Q: A methionine set among glutamates marks a helical patch on cytidylate kinase, the target of a 64-residue minibinder.

The target: MAKKTITISGLPGSGTTTVAKILAEKLEMKYVNMGEIFREMAEEMKMKLESFEKYCEEHPEIDSEIDRRQEEIMKKGNVIVEGRLSGWIAHLKKLRAFKIWLDCDEKERTRRIVEREGGEIFERKAEMKEREESEERRYRKFYGINIHDKSIYDLVIDTTSIPPEKVVEQILEKIRERREMNPYFK

The starting binder: MLSEKEQEFFGEAFRYLVRRGLMTPKEAFDFIDRFGEEQNGENPELIQELKKVLARVLFEYIRQ

The two are predicted to dock like this:
């Protein structure tokens, strides 16, 4: 069986986790969530997520180790890796991966997060914006990339008005098209 | 620069301290920073290498 790597990226509330889990089940692939790993690291450091993000801006060794391990996971294959930077790492390291970005309007992303976690819309929106800005600063500083540049992705899907099952169907169809175009795979 | 054996040695020591609850990951990072400050920045590459090893241990610790 050919080893495959799929990356799924998007801003919080874009449906990445739900889509990634459904896709991993249907394709019988391992699932790794880099955002969850990062949050667990923050917990072990006894820091709120926002504080840990700022801490990492001053301690690039943590991001470097996360990226190194992510590269190892992707090279092993048969894996879906969910992570904001996962597609870019695969691209920059020239790793063979099918790279997916899930778009979603900010208003809808905020609504989904409030519905899941509670809280005030204004507060959640502010938290999301600060986290996004911190990640953008780190990515520019350490990699020189613009995370809003979607040209590196093989598939970009706007999930604002599309249920997760339909998003998965679109992904599966595109993957099937790629298999049919590969001269060494039947 | 630390050799592969030196990296493994420090990695094992950090893993032992963290798993035994003798030092939290945050305390270990803070210790390395204080050590670097006490050296007046004389060995910045060593400090960076030690922090890389510690970051690896942190990642391993949460991956259980």
């Amino acid at each position: 069986m050919a080893k495959k790597t799929i990356t799924i990226s998007g801003l919080p509330g874009s449906g990445t986790t739900t889509v990634a889990k459904i896709l991993a089940e249907k394709l019988e692939m391992k699932y790794v969530n880099m955002g969850e790993i990062f949050r667990e690291m923050a917990e072990e450091m006894k820091m709120k997520l926002e504080s840990f993000e700022k801490y990492c801006e001053e301690h690039p060794e943590i991001d470097s180790e996360i990226d190194r391990r992510q590269e190892e996971i992707m090279k092993k294959g048969n894996v879906i890796v969910e992570g904001r930077l996962s597609g870019w790492i695969a691209h920059l390291k020239k790793l063979r991966a099918f790279k997916i970005w899930l778009d979603c309007d900010e208003k809808e992303r905020t609504r989904r997060i409030v519905e899941r976690e509670g809280g005030e819309i204004f507060e959640r929106k502010a938290e999301m914006k600060e986290r996004e800005e911190s990640e953008e600063r780190r990515y520019r500083k350490f990699y020189g990339i613009n995370i809003h540049d979607k040209s590196i992705y093989d598939l970009v899907i706007d999930t604002t008005s599309i249920p997760p099952e339909k998003v998965v169907e679109q992904i599966l169809e595109k993957i099937r098209e790629r298999r049919e175009m590969n001269p060494y795979f039947k | 620069m630390l050799s592969e054996k030196e990296q493994e040695f420090f990695g094992e020591a950090f893993r032992y301290l963290v798993r035994r609850g003798l030092m939290t990951p945050k305390e270990a990072f803070d210790f390395i920073d204080r050590f670097g400050e006490e050296q007046n920045g004389e060995n910045p590459e060593l400090i960076q290498e030690l922090k890389k090893v510690l970051a690896r241990v942190l990642f391993e610790y949460i991956r259980q």

How do they meet?

A: That methionine is the target's Met41. The binder's third helix lies across it, with the second helix alongside. Every structure and effect described here comes from a computed prediction of the interface, not from a measurement.

Q: The first round is A55F. Binder Ala55, on the third helix, rests against target Glu61, Ile62 and Glu65. How does the variant stack up against the start?

A: Far behind it in predicted binding. No reliable pose emerges, which suggests there is no room for a ring here.

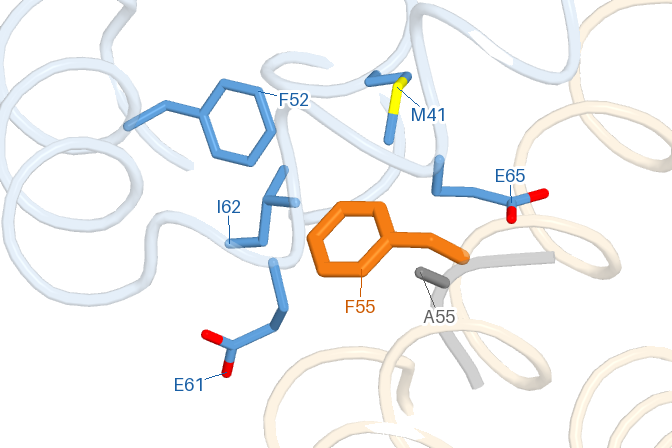
A55F near target Glu61, Ile62 and Glu65, with the old side chain gray, the new one orange and target residues blue. Dashes in these pictures mark polar contacts in a single prediction; some don't hold up in repeat predictions, and the text doesn't count them.

Q: On the same helix, binder Phe59 touches target Ile37, Met41, Ile66 and Arg69. With F59Y, is binding tightened or loosened?

A: Tightened, by the look of the prediction, so the swap is kept. Tyrosine trades target Ile66 for Glu65 and holds the other contacts. Its hydroxyl may suit this border between greasy and charged residues.

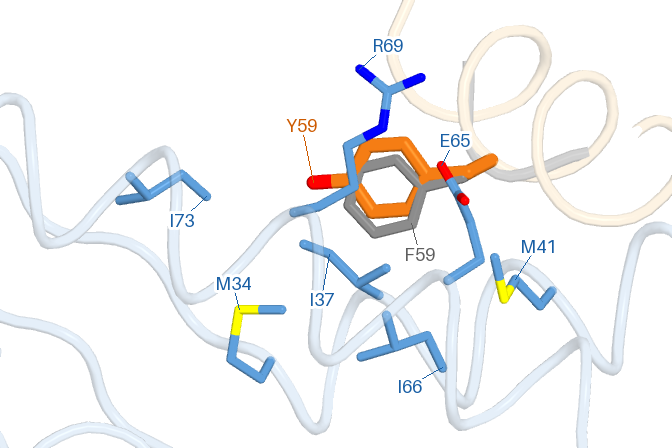
F59Y among target Ile37, Met41, Glu65, Ile66 and Arg69.

Q: The binder's own Ile62, near that helix's end, meets target Ile37, Glu40, Met41 and Glu44. Is I62W an improvement?

A: No, a large predicted regression. The binder can't be placed with confidence, probably because tryptophan is too bulky to lie against this target helix.

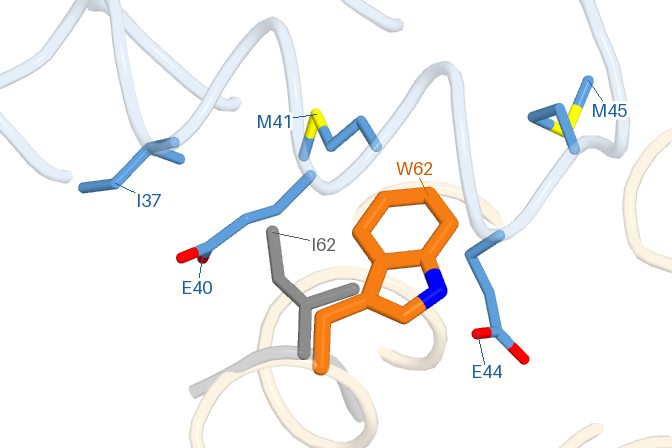
I62W laid onto the earlier design's pose, beside target Ile37, Glu40, Met41 and Glu44.

Q: Binder Leu58, a turn earlier, lies against target Met41, Glu44 and Met45. How does L58F affect recognition?

A: Predicted recognition improves, and the swap joins F59Y in the best design so far. Phenylalanine has the same partners, and aromatic rings often pair well with methionine, which may explain the gain. Binder Phe29 also picks up target His59 and Glu61, and binder Tyr59 reaches target Ile66, while binder Ala55 and Ile62 shed some contacts.

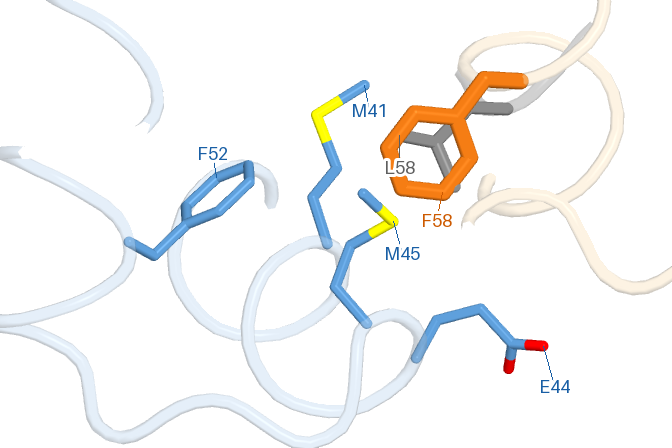
L58F with target Met41, Glu44, Met45 and Phe52.

Q: Binder Gly36, on the second helix, has no lasting contact with the target. Is G36A neutral?

A: Yes, neutral as modelled, and glycine stays. Alanine doesn't engage the target either. The salt bridge from binder Arg63 to target Glu40 drops out, at no apparent cost.

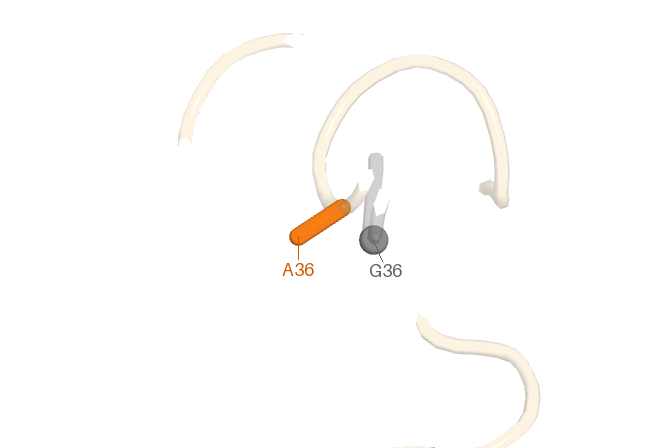
G36A, with no target residue close enough to be drawn.

Q: The next round pairs K26L with R63N. Binder Lys26, on the second helix, touches target Met45, while binder Arg63, on the third, touches target Ile37 and bridges to Glu40. Is the pair affinity-enhancing, affinity-reducing or neutral?

A: Strongly affinity-reducing in the prediction, so both are dropped. The pose changes: binder Leu26 lies against target Phe142 and Tyr143, with a hydrogen bond between its backbone and that of Phe142, and binder Asn63 only grazes target Glu57. Removing positive charges may weaken the pull toward this acidic site, but neither swap can be blamed alone.

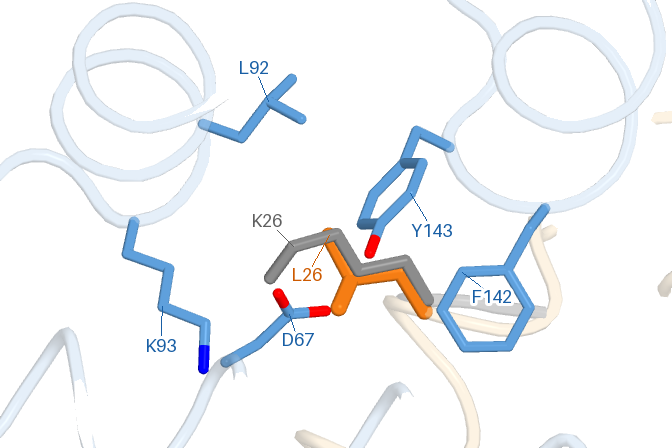
K26L near target Phe142 and Tyr143, with the old binder laid onto the new pose.

Q: R63K changes only that arginine, the partner of target Ile37 and Glu40. How does it compare with the best design so far?

A: Far behind it in predicted binding. Lysine keeps Ile37 but loses the salt bridge, and binder Gln48 loses its hydrogen bond to target Glu61. Arginine's broad, forked tip may fit better. Still, the bridge vanishes harmlessly with G36A, so its loss is an incomplete explanation.

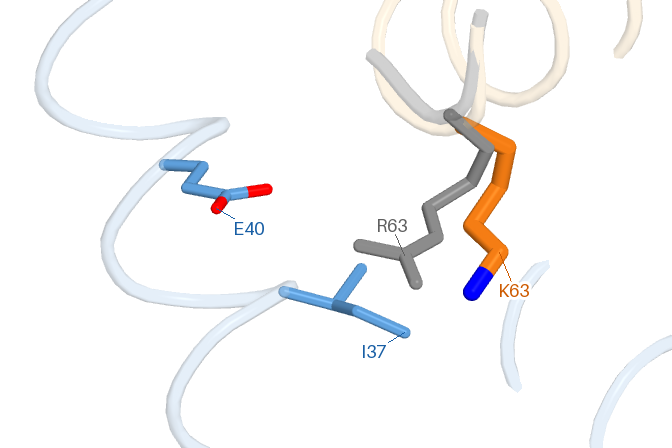
R63K beside target Ile37 and Glu40.

Q: Binder Ile62 now sits against target Glu40, Met41 and Glu44. Does I62M tighten or loosen binding?

A: It is predicted to loosen it greatly, leaving no dependable pose. Taken with tryptophan, this suggests the spot prefers a compact, branched side chain to a longer one.

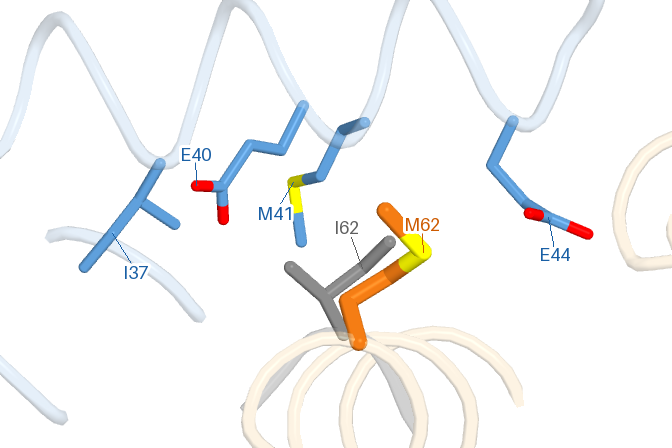
I62M laid onto the earlier design's pose, beside target Ile37, Glu40, Met41 and Glu44.

Q: Binder Ala55 at this stage touches just target Glu61. Does A55V improve binding?

A: No, the computed regression is large. Valine adds target Ile62 and Glu65, but binder Phe29 loses target His59 and Ile62, and binder Tyr59 loses target Ile66. Even modest bulk here seems to wedge the neighbours away.

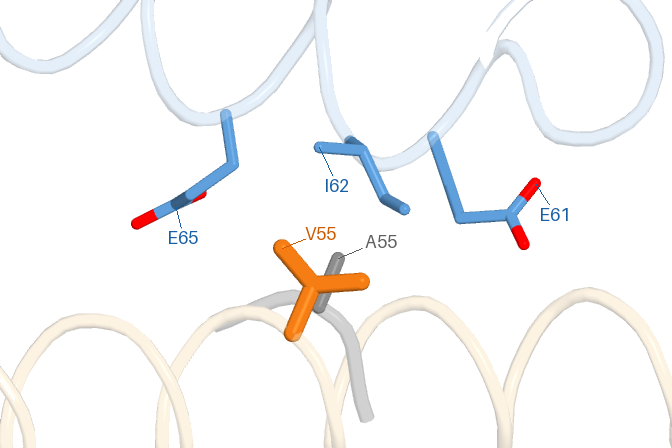
A55V with target Glu61, Ile62 and Glu65.

Q: Binder Ile32, on the second helix, makes no consistent target contact, while binder Ile62 meets target Glu40, Met41 and Glu44. What do I32L and I62V together do for recognition?

A: Modelled recognition improves, and both are carried forward. Leucine stays off the target, and valine keeps isoleucine's partners. Binder Lys26 gains target Met47, while binder Phe29 and Tyr59 lose target His59 and Ile66 respectively. Valine fits the idea of a compact side chain, but leucine might adjust the binder's own packing, so the credit can't be assigned.

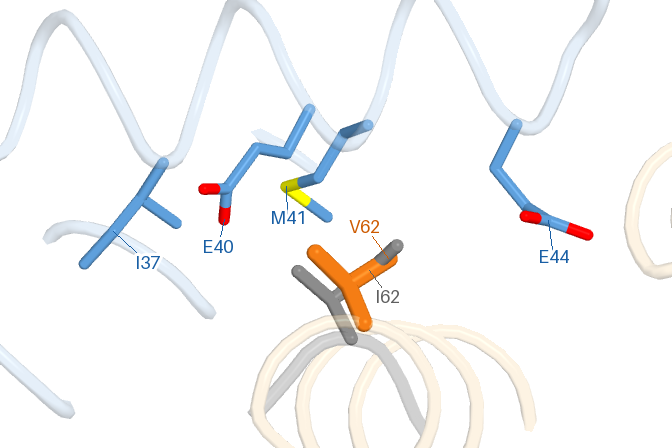
I62V with target Ile37, Glu40, Met41 and Glu44.

Q: Binder Arg15, on the first helix, is outside the interface, and binder Glu60, on the third, forms a salt bridge with target Arg69. Is R15E with E60D a neutral change?

A: Yes, it is predicted to be neutral, and neither is kept. Glutamate at 15 stays outside the interface, and aspartate preserves the bridge. Binder Tyr59 regains target Ile66 and binder Tyr61 hydrogen-bonds to target Glu44, without evident benefit.

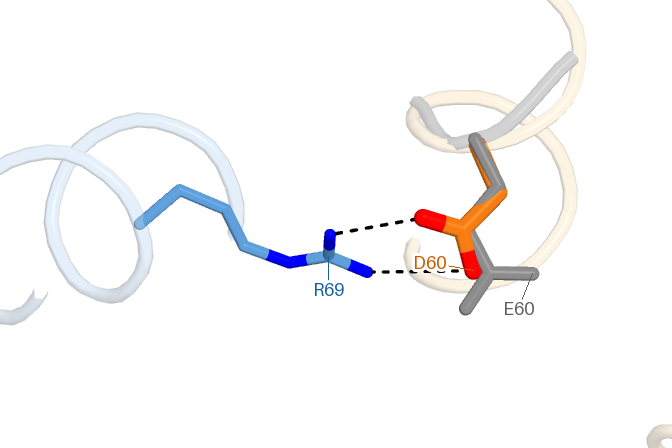
E60D, from the paired swaps, beside target Arg69.

Q: How would you categorise E60D alone, changing just the glutamate that pairs with target Arg69?

A: Affinity-neutral by prediction, so glutamate stays. The bridge holds, and the same extra contacts appear. Either acid seems able to reach the flexible arginine.

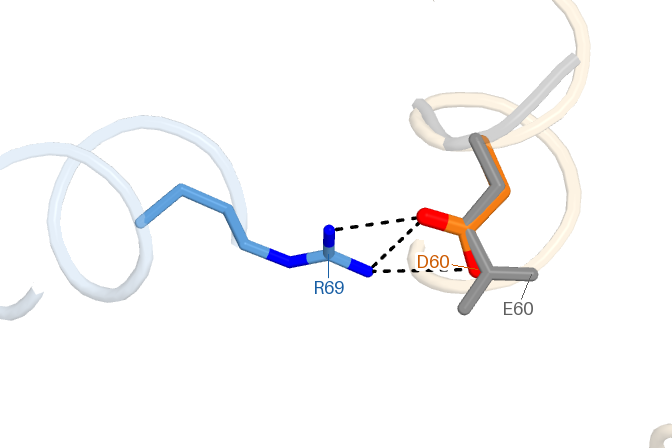
E60D beside target Arg69.

Q: Binder Ala13, on the first helix, has no regular target partner. Where does A13L stand against the best design so far?

A: Roughly level in modelled binding, and it isn't adopted. Leucine finds no partner either, presumably because it is too far from the target.

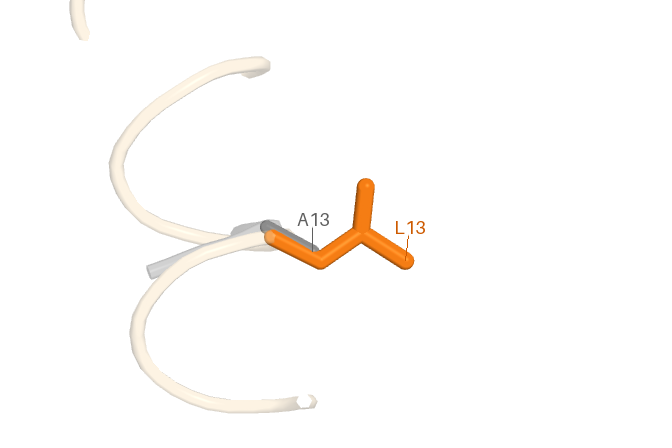
A13L, with no target residue near enough to be drawn.

Q: Binder Asp30, on the second helix, only brushes target Tyr55. With D30P, is binding tightened or loosened?

A: Sharply loosened, going by the prediction, with no trustworthy pose. Proline lacks the backbone hydrogen a helix needs, so it probably distorts the stretch carrying binder Phe29 and Asp33.

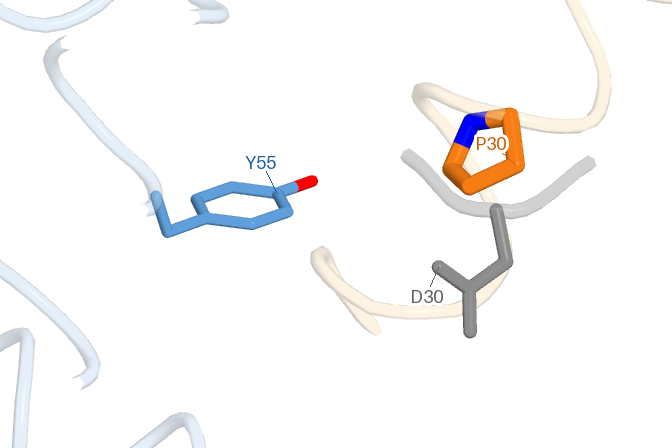
D30P near target Tyr55.

Q: A13L with E60D changes both the binder's remote alanine and its glutamate bridging to target Arg69. Is that an improvement?

A: No, predicted binding is neither better nor worse, and the pair is set aside. Leucine remains off the target, aspartate keeps the bridge, and binder Tyr59 regains target Ile66. These individually neutral swaps appear to add nothing together.

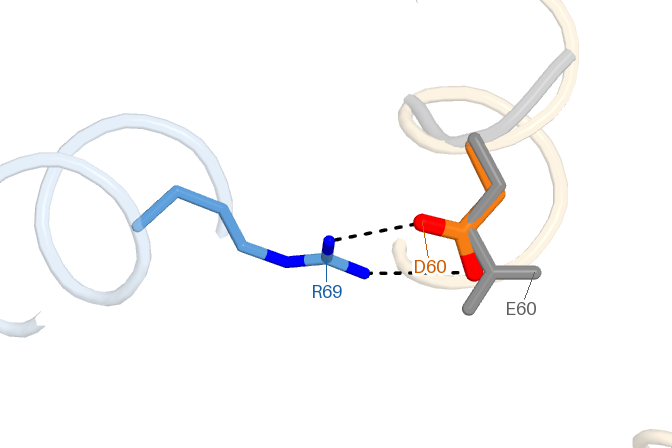
E60D, from the round with A13L, beside target Arg69.

Q: Which design comes out best overall?

A: The one carrying I32L, L58F, F59Y and I62V. Its interface is confidently modelled, and it is predicted to bind far better than the start.

Its sequence: MLSEKEQEFFGEAFRYLVRRGLMTPKEAFDFLDRFGEEQNGENPELIQELKKVLARVFYEYVRQ

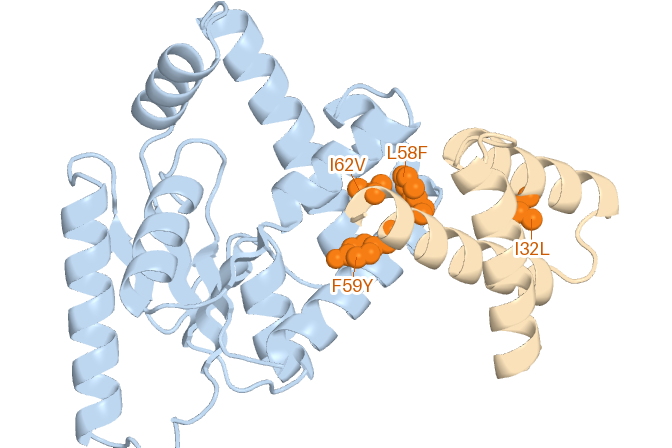
The whole final complex, target pale blue and binder pale orange, with side chains that differ from the start as orange spheres.

Q: So what does this target want from a binder?

A: The predictions favor an aromatic centre on the binder's third helix: Phe58 against target Met41 and Met45, and Tyr59 among target Ile37, Glu65 and Arg69. Beside these, they favor a tiny alanine at binder position 55 and a compact, branched valine or isoleucine at 62.

Around the rim, they favor arginine at binder position 63, facing target Glu40, and accept either acid at 60, facing target Arg69. Binder Lys26 and Phe29 cover target Met45, while binder Asp33 and Gln48 hydrogen-bond to target His59 and Glu61, though none of these is tested alone.

Swaps at binder positions 13, 15 and 36 appear to offer little. The predictions argue against extra bulk at 55, long or large side chains at 62, lysine in place of arginine at 63, and proline in the middle of the second helix.